The target was the UPF0178 protein lpl0088 from Legionella pneumophila, and the binder was an antibody Fv.

Target sequence: MTIWVDADACPKMIKDILFRAAIRTNTNLILVANSYLTYPNSPFIRSILVEKGYDRADHYITSHMKAKDLVITADIPLAAEVIVKQGLAMSPRGELFTANNIKQRLTLRDINEQLRSAGERTGGPSALSAKEKTSFANALDRWLAKNK

Starting design: VH: QVQLLESGGKLVKPGGSLRLSCAASGFTFSEYEMIWIRQAPGKGLEWISYINFINGLAIYADSLMGRFTISRDNAKNSLYLQMNSLRTEDTAVYYCARIRRLSTPGSGTAYAFDHWGQGTLVTVSS VL: DIVMTQSPLSLPVTPGEPASISCRSSQSLDDEIPPNDLEWYLQKPGQSPQLLIYLASNRFSGVPDRFSGSGSGTDFTLKISRVEAEDAGVYYCMQFNQGRATFGGGTKVEIK

Computed backbone of the complex, before any changes:
């Protein structure tokens, strides 16, 4: 089982948690990015270089992932596609996406897009708190324990 | 400069035990995954085991049948192989190697063994 | 487990002539991540192995340009355009995935 990350969109603090967890558990971690990344020298951590462009990393992930793989993403359309492919999606803030909650998340995204197109400010996500880092680490450890 | 030096190889009888060491220098040992590879006289290379650098979680070749244990001491920059229930077919030169990330612009990441020790000979004979 | 099969087992070569070494995997490496992650090593007489090629076709630092790698899927080739005396030794292909390595059986290049 493999953990997939769009590494250009993932906060450094969350990538660091992923690096150490992958090495600690000998779990595959694949970093998809459009540029070179710095990461530990472990054969369980690999990078895939994609061309710059809209959704290039997302397309690579959905084309190569397998059932039961974990995808780290805040991108709701990607999370929805991961769930269709029988994988798991988790946000950098530790939220697990499920079939039940993904429809509500897609609806909220569409509302925010409509507001932004109309000139309204919707506010972006805040910087990660220490509590949110701990929440992500705990959620990741639960997934690792369940699938080992 | 990167250096790996194996030691502890000697003549042992079948059923015996032996511990090999690999001393590392010239790099931050605690940040590298390590492996053991062996080569029987006149034969090819055979991978033996792998160890991660955080908690020492290990992977072994199935052919070892649980007889060998890899370990590391990051404070001493040392890698170890404990060999038990030795058999004549375990006669080989044993190498330690470090695993290095290699990248090429426009492609992904590969891992290869960029530095090998000079090997230590284990002979299992009655 | 994946099996790597090399041919020929022995390759006598006259200095200045080309040499070609084949490696075949029991499973396609096209579906690996990254695809076709195959390495070549040279073990000179009395020495430890040294890395020549990674990712099927990329020369490692310091490797002369007379060495080239190619191939994909199940079939991989190492070529030496003009063999020199110091190229004598045993050549191994290798794949490495999820902490496990598999080597080919080796090809002994001998200088006539």
């Amino acid at each position: 089982m493999t953990i997939w990350v769009d590494a250009d969109a993932c906060p450094k603090m969350i990538k660091d948690i992923l690096f150490r967890a992958a090495i600690r558990t000998n779990t595959n971690l694949i970093l998809v990015a459009n540029s070179y990344l710095t990461y530990p020298n472990s054969p369980f951590i690999r990078s895939i270089l994609v061309e710059k462009g809209y959704d290039r990393a997302d397309h690579y992930i959905t084309s190569h992932m397998k059932a039961k793989d974990l995808v780290i993403t805040a991108d709701i359309p990607l999370a929805a596609e991961v769930i269709v492919k029988q994988g798991l999606a988790m946000s950098p803030r530790g939220e697990l996406f499920t079939a039940n909650n993904i429809k509500q998340r897609l609806t909220l995204r569409d509302i925010n897009e409509q507001l932004r197109s109309a000139g309204e400010r919707t506010g972006g996500p805040s910087a990660l708190s220490a509590k949110e880092k701990t929440s992500f680490a705990n959620a990741l450890d639960r997934w690792l324990a369940k699938n080992k | 400069q990167v250096q790996l030096l194996e030691s502890g190889g000697k003549l042992v009888k079948p059923g015996g035990s032996l511990r090999l060491s690999c001393a590392a220098s010239g790099f931050t040992f605690s940040e590298y995954e390590m492996i053991w590879i062996r080569q029987a006289p006149g034969k090819g290379l055979e991978w033996i085991s792998y160890i991660n650098f955080i908690n020492g979680l290990a992977i072994y070749a199935d052919s070892l049948m649980g007889r060998f244990t890899i370990s590391r001491d990051n404070a001493k920059n040392s890698l170890y192989l404990q060999m038990n229930s030795l058999r004549t077919e375990d006669t080989a030169v044993y190498y330690c190697a470090r695993i290095r990330r290699l990248s090429t612009p426009g492609s992904g990441t590969a891992y290869a063994f960029d530095h090998w020790g000079q090997g230590t000979l284990v002979t299992v004979s009655s | 487990d994946i099996v790597m099969t090399q041919s020929p087992l022995s390759l006598p070569v006259t200095p200045g002539e080309p040499a070609s070494i084949s490696c075949r995997s029991s499973q396609s490496l096209d579906d690996e991540i990254p695809p076709n992650d195959l390495e070549w090593y040279l073990q000179k007489p009395g020495q430890s192995p040294q890395l020549l090629i990674y990712l099927a076709s990329n020369r490692f630092s310091g490797v002369p340009d007379r060495f080239s790698g190619s191939g994909s899927g199940t079939d991989f080739t190492l070529k030496i355009s003009r063999v020199e005396a110091e190229d004598a030794g045993v050549y191994y292909c290798m794949q490495f995935n999820q902490g496990r390595a598999t080597f080919g059986g080796g090809t002994k290049v001998e200088i006539k």

All structures and binding outcomes were computational predictions, and none was measured experimentally. Antibody residues are marked HC (heavy chain) or LC (light chain) and numbered sequentially along each chain; unmarked residues belong to the target.

The starting design sat over the target loop from Tyr39 to Phe44, where HC Glu33, HC Tyr50, HC Tyr111 and LC Phe96 surrounded Pro43. HC CDR2 lay against the helix bearing Arg20, Ile23 and Arg24. On a target strand, HC Thr109 hydrogen-bonded to Ser47 and LC Asp37 formed a salt bridge with Arg46.

## Round 1

With HC leucine 57 to lysine and LC proline 35 to phenylalanine, the variant ranked higher and became the working design. HC Lys57 rested against Thr25 and Asn26 as leucine had, while LC Phe35 grazed Arg46, where proline had made no steady contact. Elsewhere, LC Glu32 gained a salt bridge to Lys66, although HC Thr109 lost hydrogen bonds to Ser47. Removing the proline may have let the LC loop settle differently.

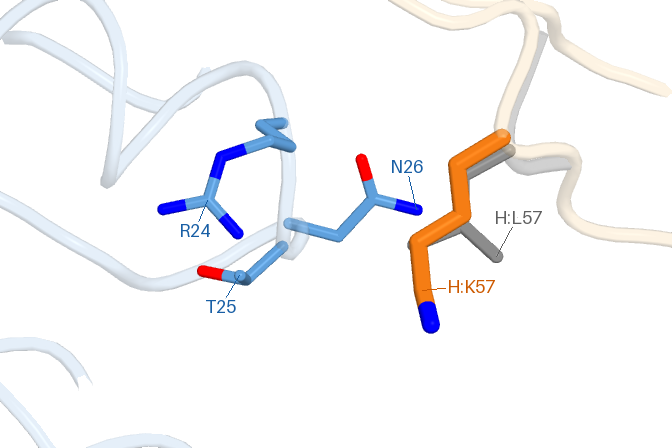
HC leucine 57 (gray) to lysine (orange), with target Arg24, Thr25 and Asn26 in blue. Each close-up shows one of several predicted models, with close polar atoms joined by dashes; the discussion ignores those that don't recur across predictions.

## Round 2

HC isoleucine 54 to phenylalanine, HC proline 105 to valine and LC phenylalanine 35 to serine made predicted binding much weaker. HC Phe54 still met Ile23 and Arg24, and HC Val105 still skimmed Tyr36, but LC Ser35 lost the slight contact with Arg46. The Lys66 salt bridge and the hydrogen bond from HC Glu33 to Ser42 also disappeared, losses that could not be assigned to one mutation.

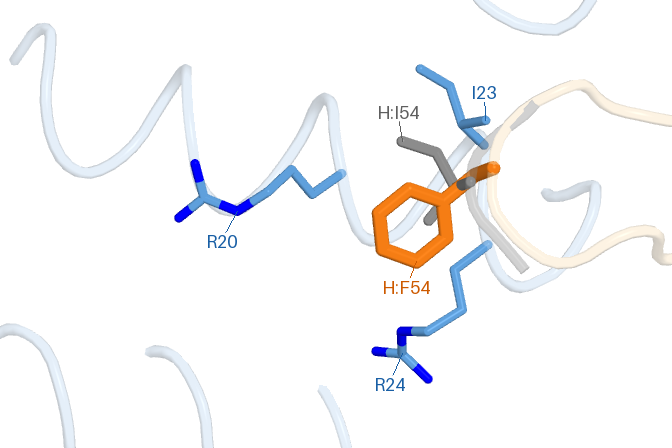
HC isoleucine 54 to phenylalanine, beside target Arg20, Ile23 and Arg24.

## Round 3

For HC glycine 106 to serine with LC asparagine 97 to aspartate, the predicted effect was negative. The HC position traded a faint contact with Tyr36 for one with Leu49, and the LC position stopped brushing Arg46 despite its new complementary charge. The cost may have arisen elsewhere, as the LC lost its Lys66 salt bridge and contacts with Asn28.

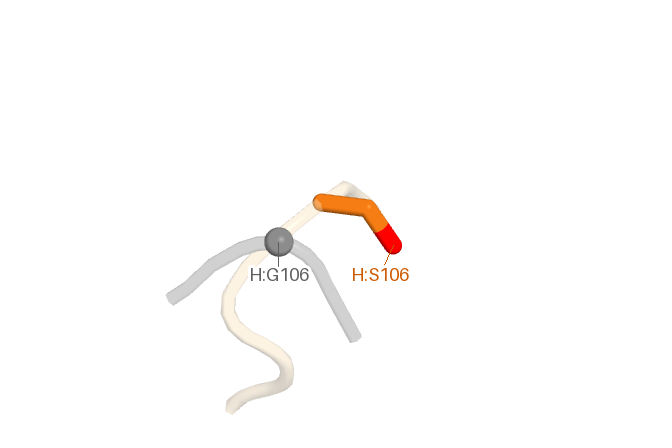
HC glycine 106 to serine, with no target residue near enough to draw.

## Round 4

The variant carrying HC asparagine 55 to glutamine and HC threonine 109 to phenylalanine ranked far lower. HC Asn55 had hydrogen-bonded to the Arg24 backbone, while HC Thr109 had only grazed Tyr39 and Arg46. The antibody could no longer be placed reliably, so the contacts of the larger side chains remained unknown.

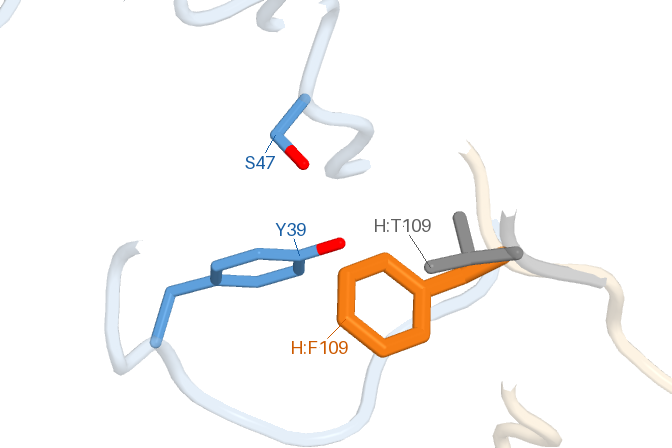
HC threonine 109 to phenylalanine, near target Tyr39 and Ser47.

## Round 5

After HC tyrosine 50 to asparagine and HC tyrosine 111 to arginine, the modelled interface deteriorated sharply. Both tyrosines had pressed against Pro43, and HC Tyr111 had bonded to the backbone of Ser42 and Ile45. No dependable binding arrangement emerged. Stripping two rings from around the proline, or adding positive charge near Arg46, could have been responsible.

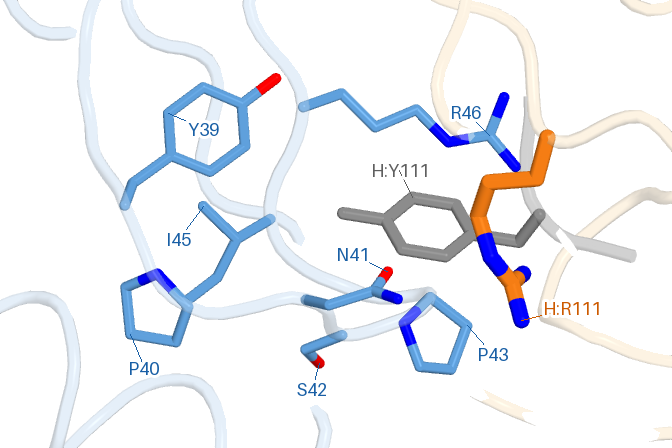
HC tyrosine 111 to arginine, with target residues including Ser42, Pro43 and Arg46.

## Round 6

HC tyrosine 50 to isoleucine and HC arginine 101 to tyrosine had a strongly negative predicted effect. HC Tyr50 had covered Pro43 and Phe44, and HC Arg101 had hydrogen-bonded to the backbone of Tyr39 and Pro40. Tyrosine lacks arginine's multiple hydrogen-bond donors, a plausible handicap, but the model was too uncertain to show new contacts.

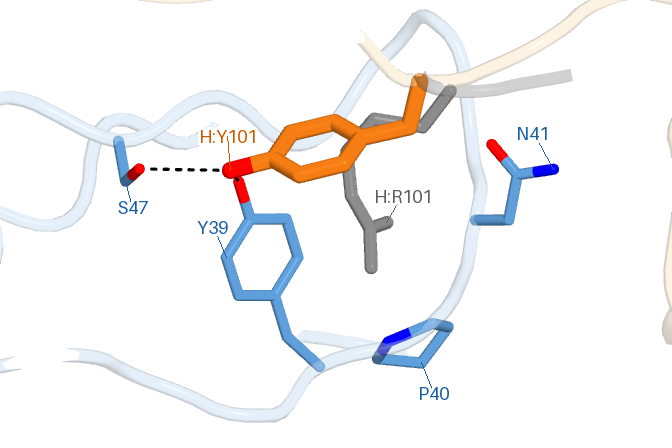
HC arginine 101 to tyrosine, beside target Tyr39, Pro40, Asn41 and Ser47.

## Round 7

Changing HC phenylalanine 53 to serine and LC phenylalanine 96 to tyrosine left predicted binding far weaker. HC Ser53 scarcely reached Ile23, which the ring had rested against, whereas LC Tyr96 kept the Pro43 contact. HC Glu33 also lost its bond to Ser42. Reduced hydrophobic cover on Ile23 was a plausible cause, though the added LC hydroxyl could have contributed.

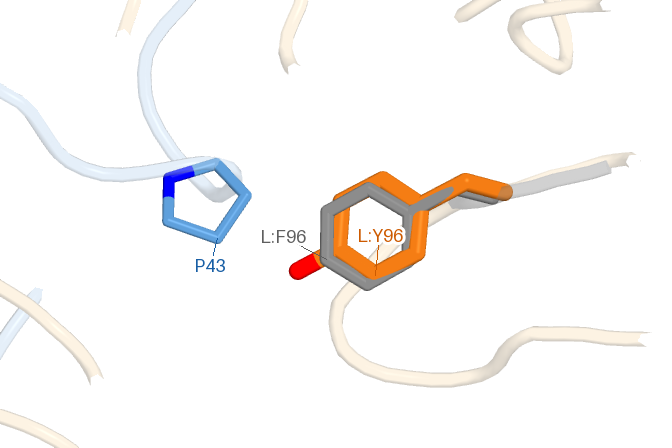
LC phenylalanine 96 to tyrosine, next to target Pro43.

## Round 8

With HC glutamate 33 to tyrosine, HC isoleucine 59 to valine and HC threonine 109 to asparagine, the modelled interface improved, and all three were carried forward. HC Tyr33 kept glutamate's Ser42 hydrogen bond and Pro43 contact while also reaching Ile23, Asn41 and Phe44, spanning helix and loop. HC Asn109 turned a marginal contact into hydrogen bonds with Tyr39, Ser47 and, through its backbone, Arg46. These gains apparently outweighed looser contact between HC Val59 and Phe44, and the loss of HC Ile99's contacts with Asn41 and Pro43.

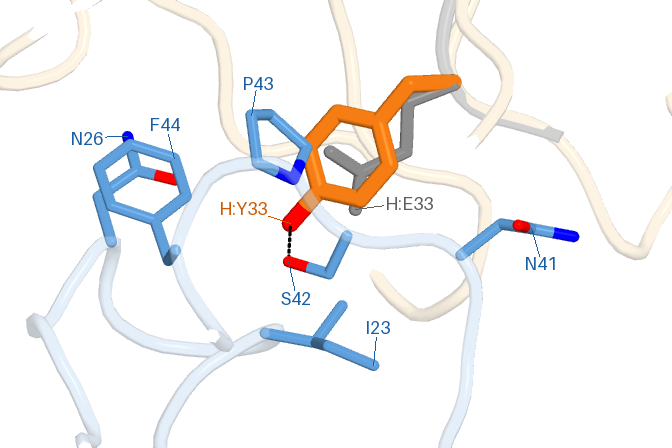
HC glutamate 33 to tyrosine, among target Ile23, Asn26 and Asn41 through Phe44.

## Round 9

Reverting HC tyrosine 33 to glutamate, together with HC isoleucine 54 to aspartate, ranked far below the working design. HC Glu33 touched only Ser42 and Pro43, and HC Asp54 gave up isoleucine's packing against Arg20 and Ile23 without forming a salt bridge. Carboxylates seemed poor substitutes for nonpolar surface around Ile23.

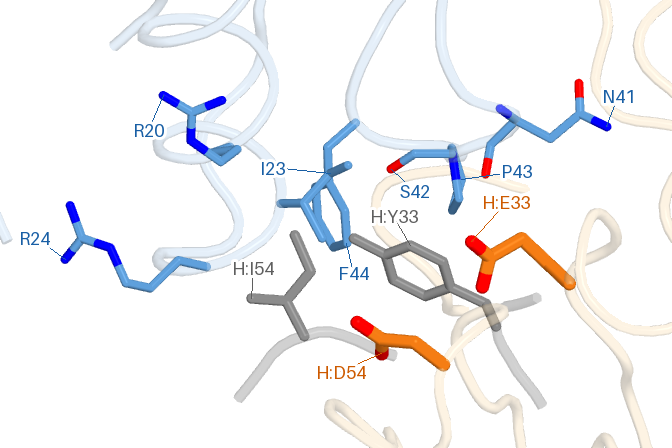
HC tyrosine 33 to glutamate and HC isoleucine 54 to aspartate, with target residues including Arg20, Ile23 and Pro43.

## Round 10

HC asparagine 55 to valine and HC arginine 101 to leucine greatly weakened predicted binding. HC Val55 still lay against Arg24 and HC Leu101 against Tyr39, but the hydrogen bonds to the backbone of Arg24, Tyr39 and Pro40 were gone. Nonpolar side chains cannot make such bonds, and packing apparently did not compensate.

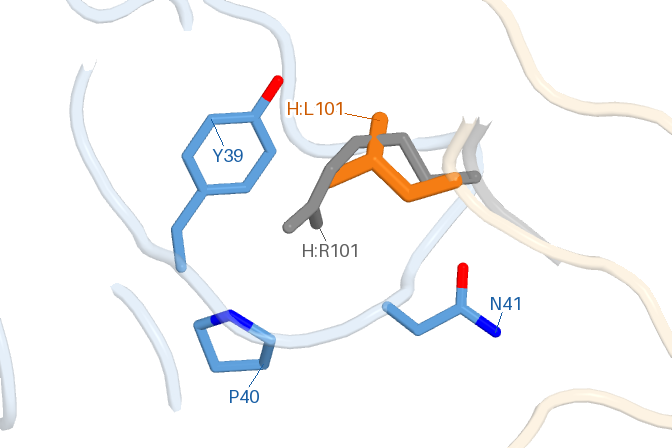
HC arginine 101 to leucine, beside target Tyr39, Pro40 and Asn41.

## Round 11

Following HC tyrosine 33 to histidine and LC proline 34 to phenylalanine, the modelled interface deteriorated severely. HC Tyr33 had linked Ile23 to the target loop, and LC Pro34 had met Ile48 and Tyr60. Histidine's shorter reach or a reshaped LC loop might have mattered, but there was no trustworthy placement to inspect.

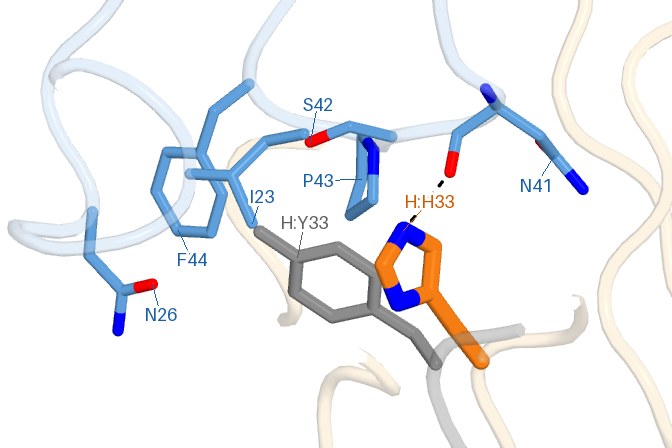
HC tyrosine 33 to histidine, near target Ile23, Asn26 and Asn41 through Phe44.

## Round 12

HC phenylalanine 53 to methionine, HC lysine 57 to leucine and HC tyrosine 111 to serine left predicted binding essentially unchanged and were not kept. HC Met53 preserved the Ile23 contact, and HC Leu57 those with Thr25 and Asn26. HC Ser111 lost tyrosine's bonds to the Ser42 and Ile45 backbone, but still touched Pro43 and bonded to Arg46. In this combination, the ring appeared dispensable.

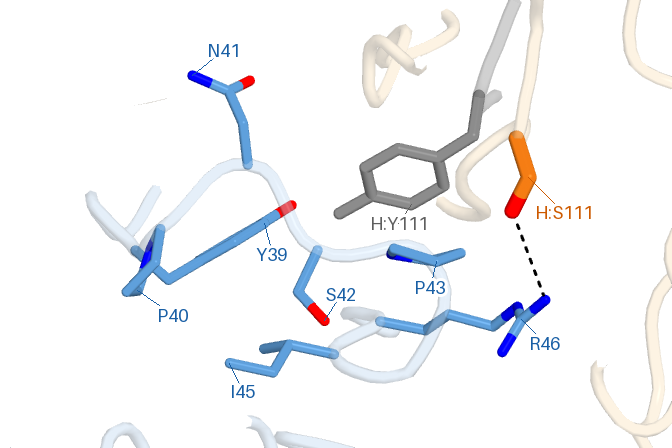
HC tyrosine 111 to serine, with target residues including Pro43, Ile45 and Arg46.

## Round 13

The pairing of HC arginine 100 to alanine with LC aspartate 37 to leucine had a positive predicted effect and entered the working design. HC Ala100 only brushed Asn41, like the arginine before it, while LC Leu37 lost the Arg46 salt bridge and made no steady contact. Those direct contacts did not explain the gain. It may have come from neighbours resettling, since HC Tyr32 now met Asn41 and LC Pro34 met Ile30 and Arg46.

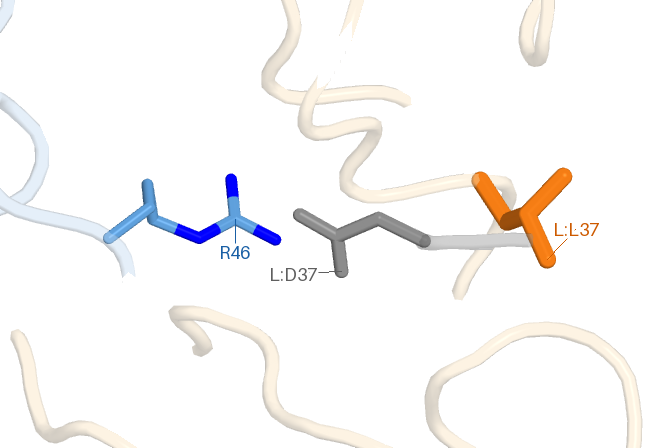
LC aspartate 37 to leucine, near target Arg46.

## Round 14

With HC tyrosine 32 to asparagine, HC tyrosine 111 to lysine and LC phenylalanine 35 to leucine, the design ranked much lower. HC Asn32 exchanged packing against Asn41 for a hydrogen bond, and LC Leu35 exchanged a backbone bond to Arg46 for contact with Ile48. HC Lys111 lost the Ser42 and Ile45 bonds and placed positive charge beside Arg46, which may have distinguished it from the earlier serine.

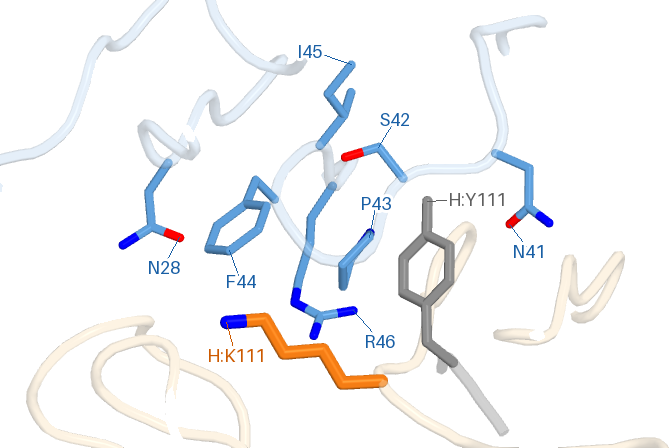
HC tyrosine 111 to lysine, among target Asn28 and Asn41 through Arg46.

## Round 15

HC asparagine 52 to methionine, HC phenylalanine 53 to isoleucine and HC lysine 57 to tyrosine gave far weaker predicted binding. The original residues had lined Ile23, Thr25 and Asn26, with HC Asn52 bonding to the Ile23 backbone. Methionine probably could not replace that bond, although the variant's placement was too doubtful to establish a cause.

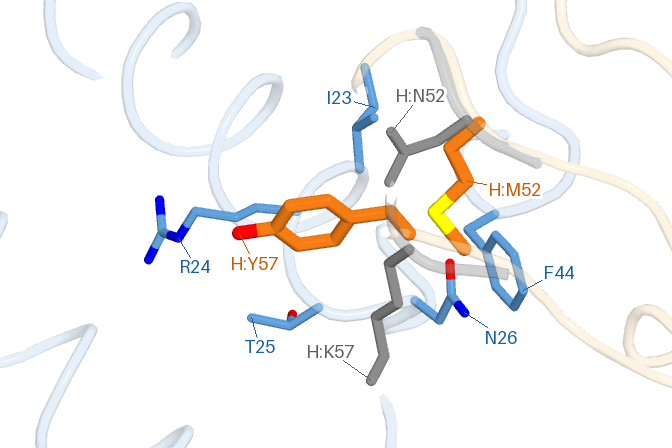
HC lysine 57 to tyrosine and HC asparagine 52 to methionine, overlaid on the earlier design's pose beside target Ile23 through Asn26 and Phe44.

## Round 16

For HC tyrosine 33 to glutamate with HC asparagine 109 to serine, the predicted effect was strongly negative. HC Ser109 maintained hydrogen bonds to Tyr39, Arg46 and Ser47. HC Glu33 kept the Ser42 bond but lost Ile23, Asn41 and Phe44, making the missing ring the likelier cause.

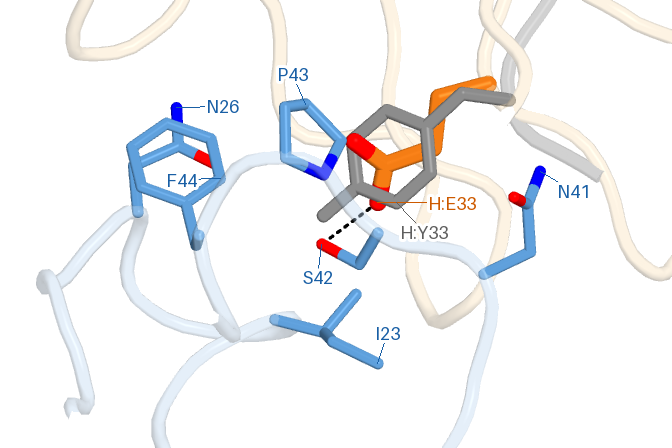
HC tyrosine 33 to glutamate, with target Ile23, Asn26 and Asn41 through Phe44.

## Round 17

Mutating HC valine 59 to tryptophan and HC asparagine 109 to leucine produced a variant that ranked far lower. HC Trp59 settled against Thr25 and Asn26, where valine had only grazed the latter. HC Leu109, however, merely skimmed Tyr39, Arg46 and Ser47, and losing asparagine's hydrogen bonds there may have outweighed the added packing.

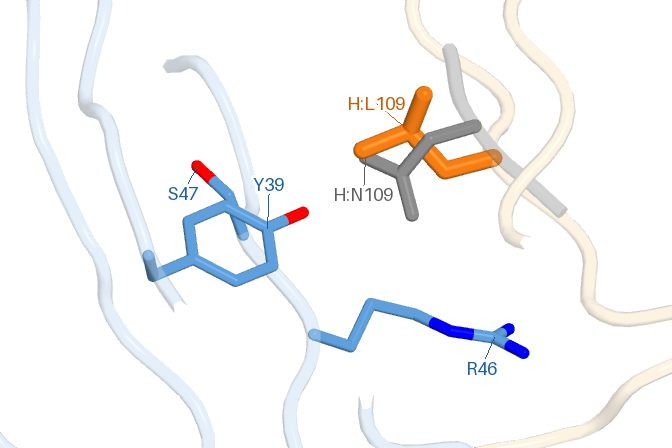
HC asparagine 109 to leucine, beside target Tyr39, Arg46 and Ser47.

## The final design and what the target favored

The working design from round 13 was the best overall and ranked far higher than the start. It carried HC Tyr33, HC Lys57, HC Val59, HC Ala100, HC Asn109, LC Phe35 and LC Leu37.

Final design: VH: QVQLLESGGKLVKPGGSLRLSCAASGFTFSEYYMIWIRQAPGKGLEWISYINFINGKAVYADSLMGRFTISRDNAKNSLYLQMNSLRTEDTAVYYCARIARLSTPGSGNAYAFDHWGQGTLVTVSS VL: DIVMTQSPLSLPVTPGEPASISCRSSQSLDDEIPFNLLEWYLQKPGQSPQLLIYLASNRFSGVPDRFSGSGSGTDFTLKISRVEAEDAGVYYCMQFNQGRATFGGGTKVEIK

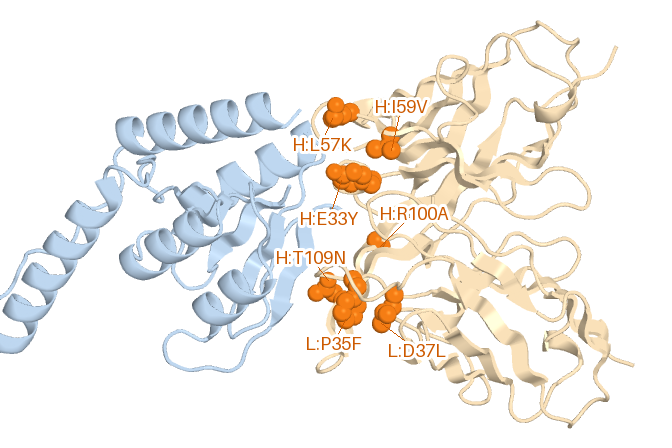
The final complex, with the target pale blue, the antibody pale orange and side chains that differ from the start as orange spheres.

Because mutations always came in groups, preferences at single positions remained inferences. The predictions favored hydrophobic cover over Ile23, Pro43 and Phe44: tyrosine at HC 33 spanning all three, aromatic rings at HC 50 and LC 96, and nonpolar side chains at HC 53 and HC 54. Around this core they favored hydrogen bonding, with HC Asn52, HC Asn55 and HC Arg101 engaging the target backbone and a small polar residue such as asparagine at HC 109 meeting Tyr39 and Ser47.

HC 57 appeared to accept lysine or leucine, and HC 111 tyrosine or serine, while the Arg46 salt bridge was expendable. The predictions disfavored designs with acidic or very small side chains in place of the cover on Ile23, positive charge at HC 111 beside Arg46, or hydrophobic replacements for the hydrogen-bonding residues around the core.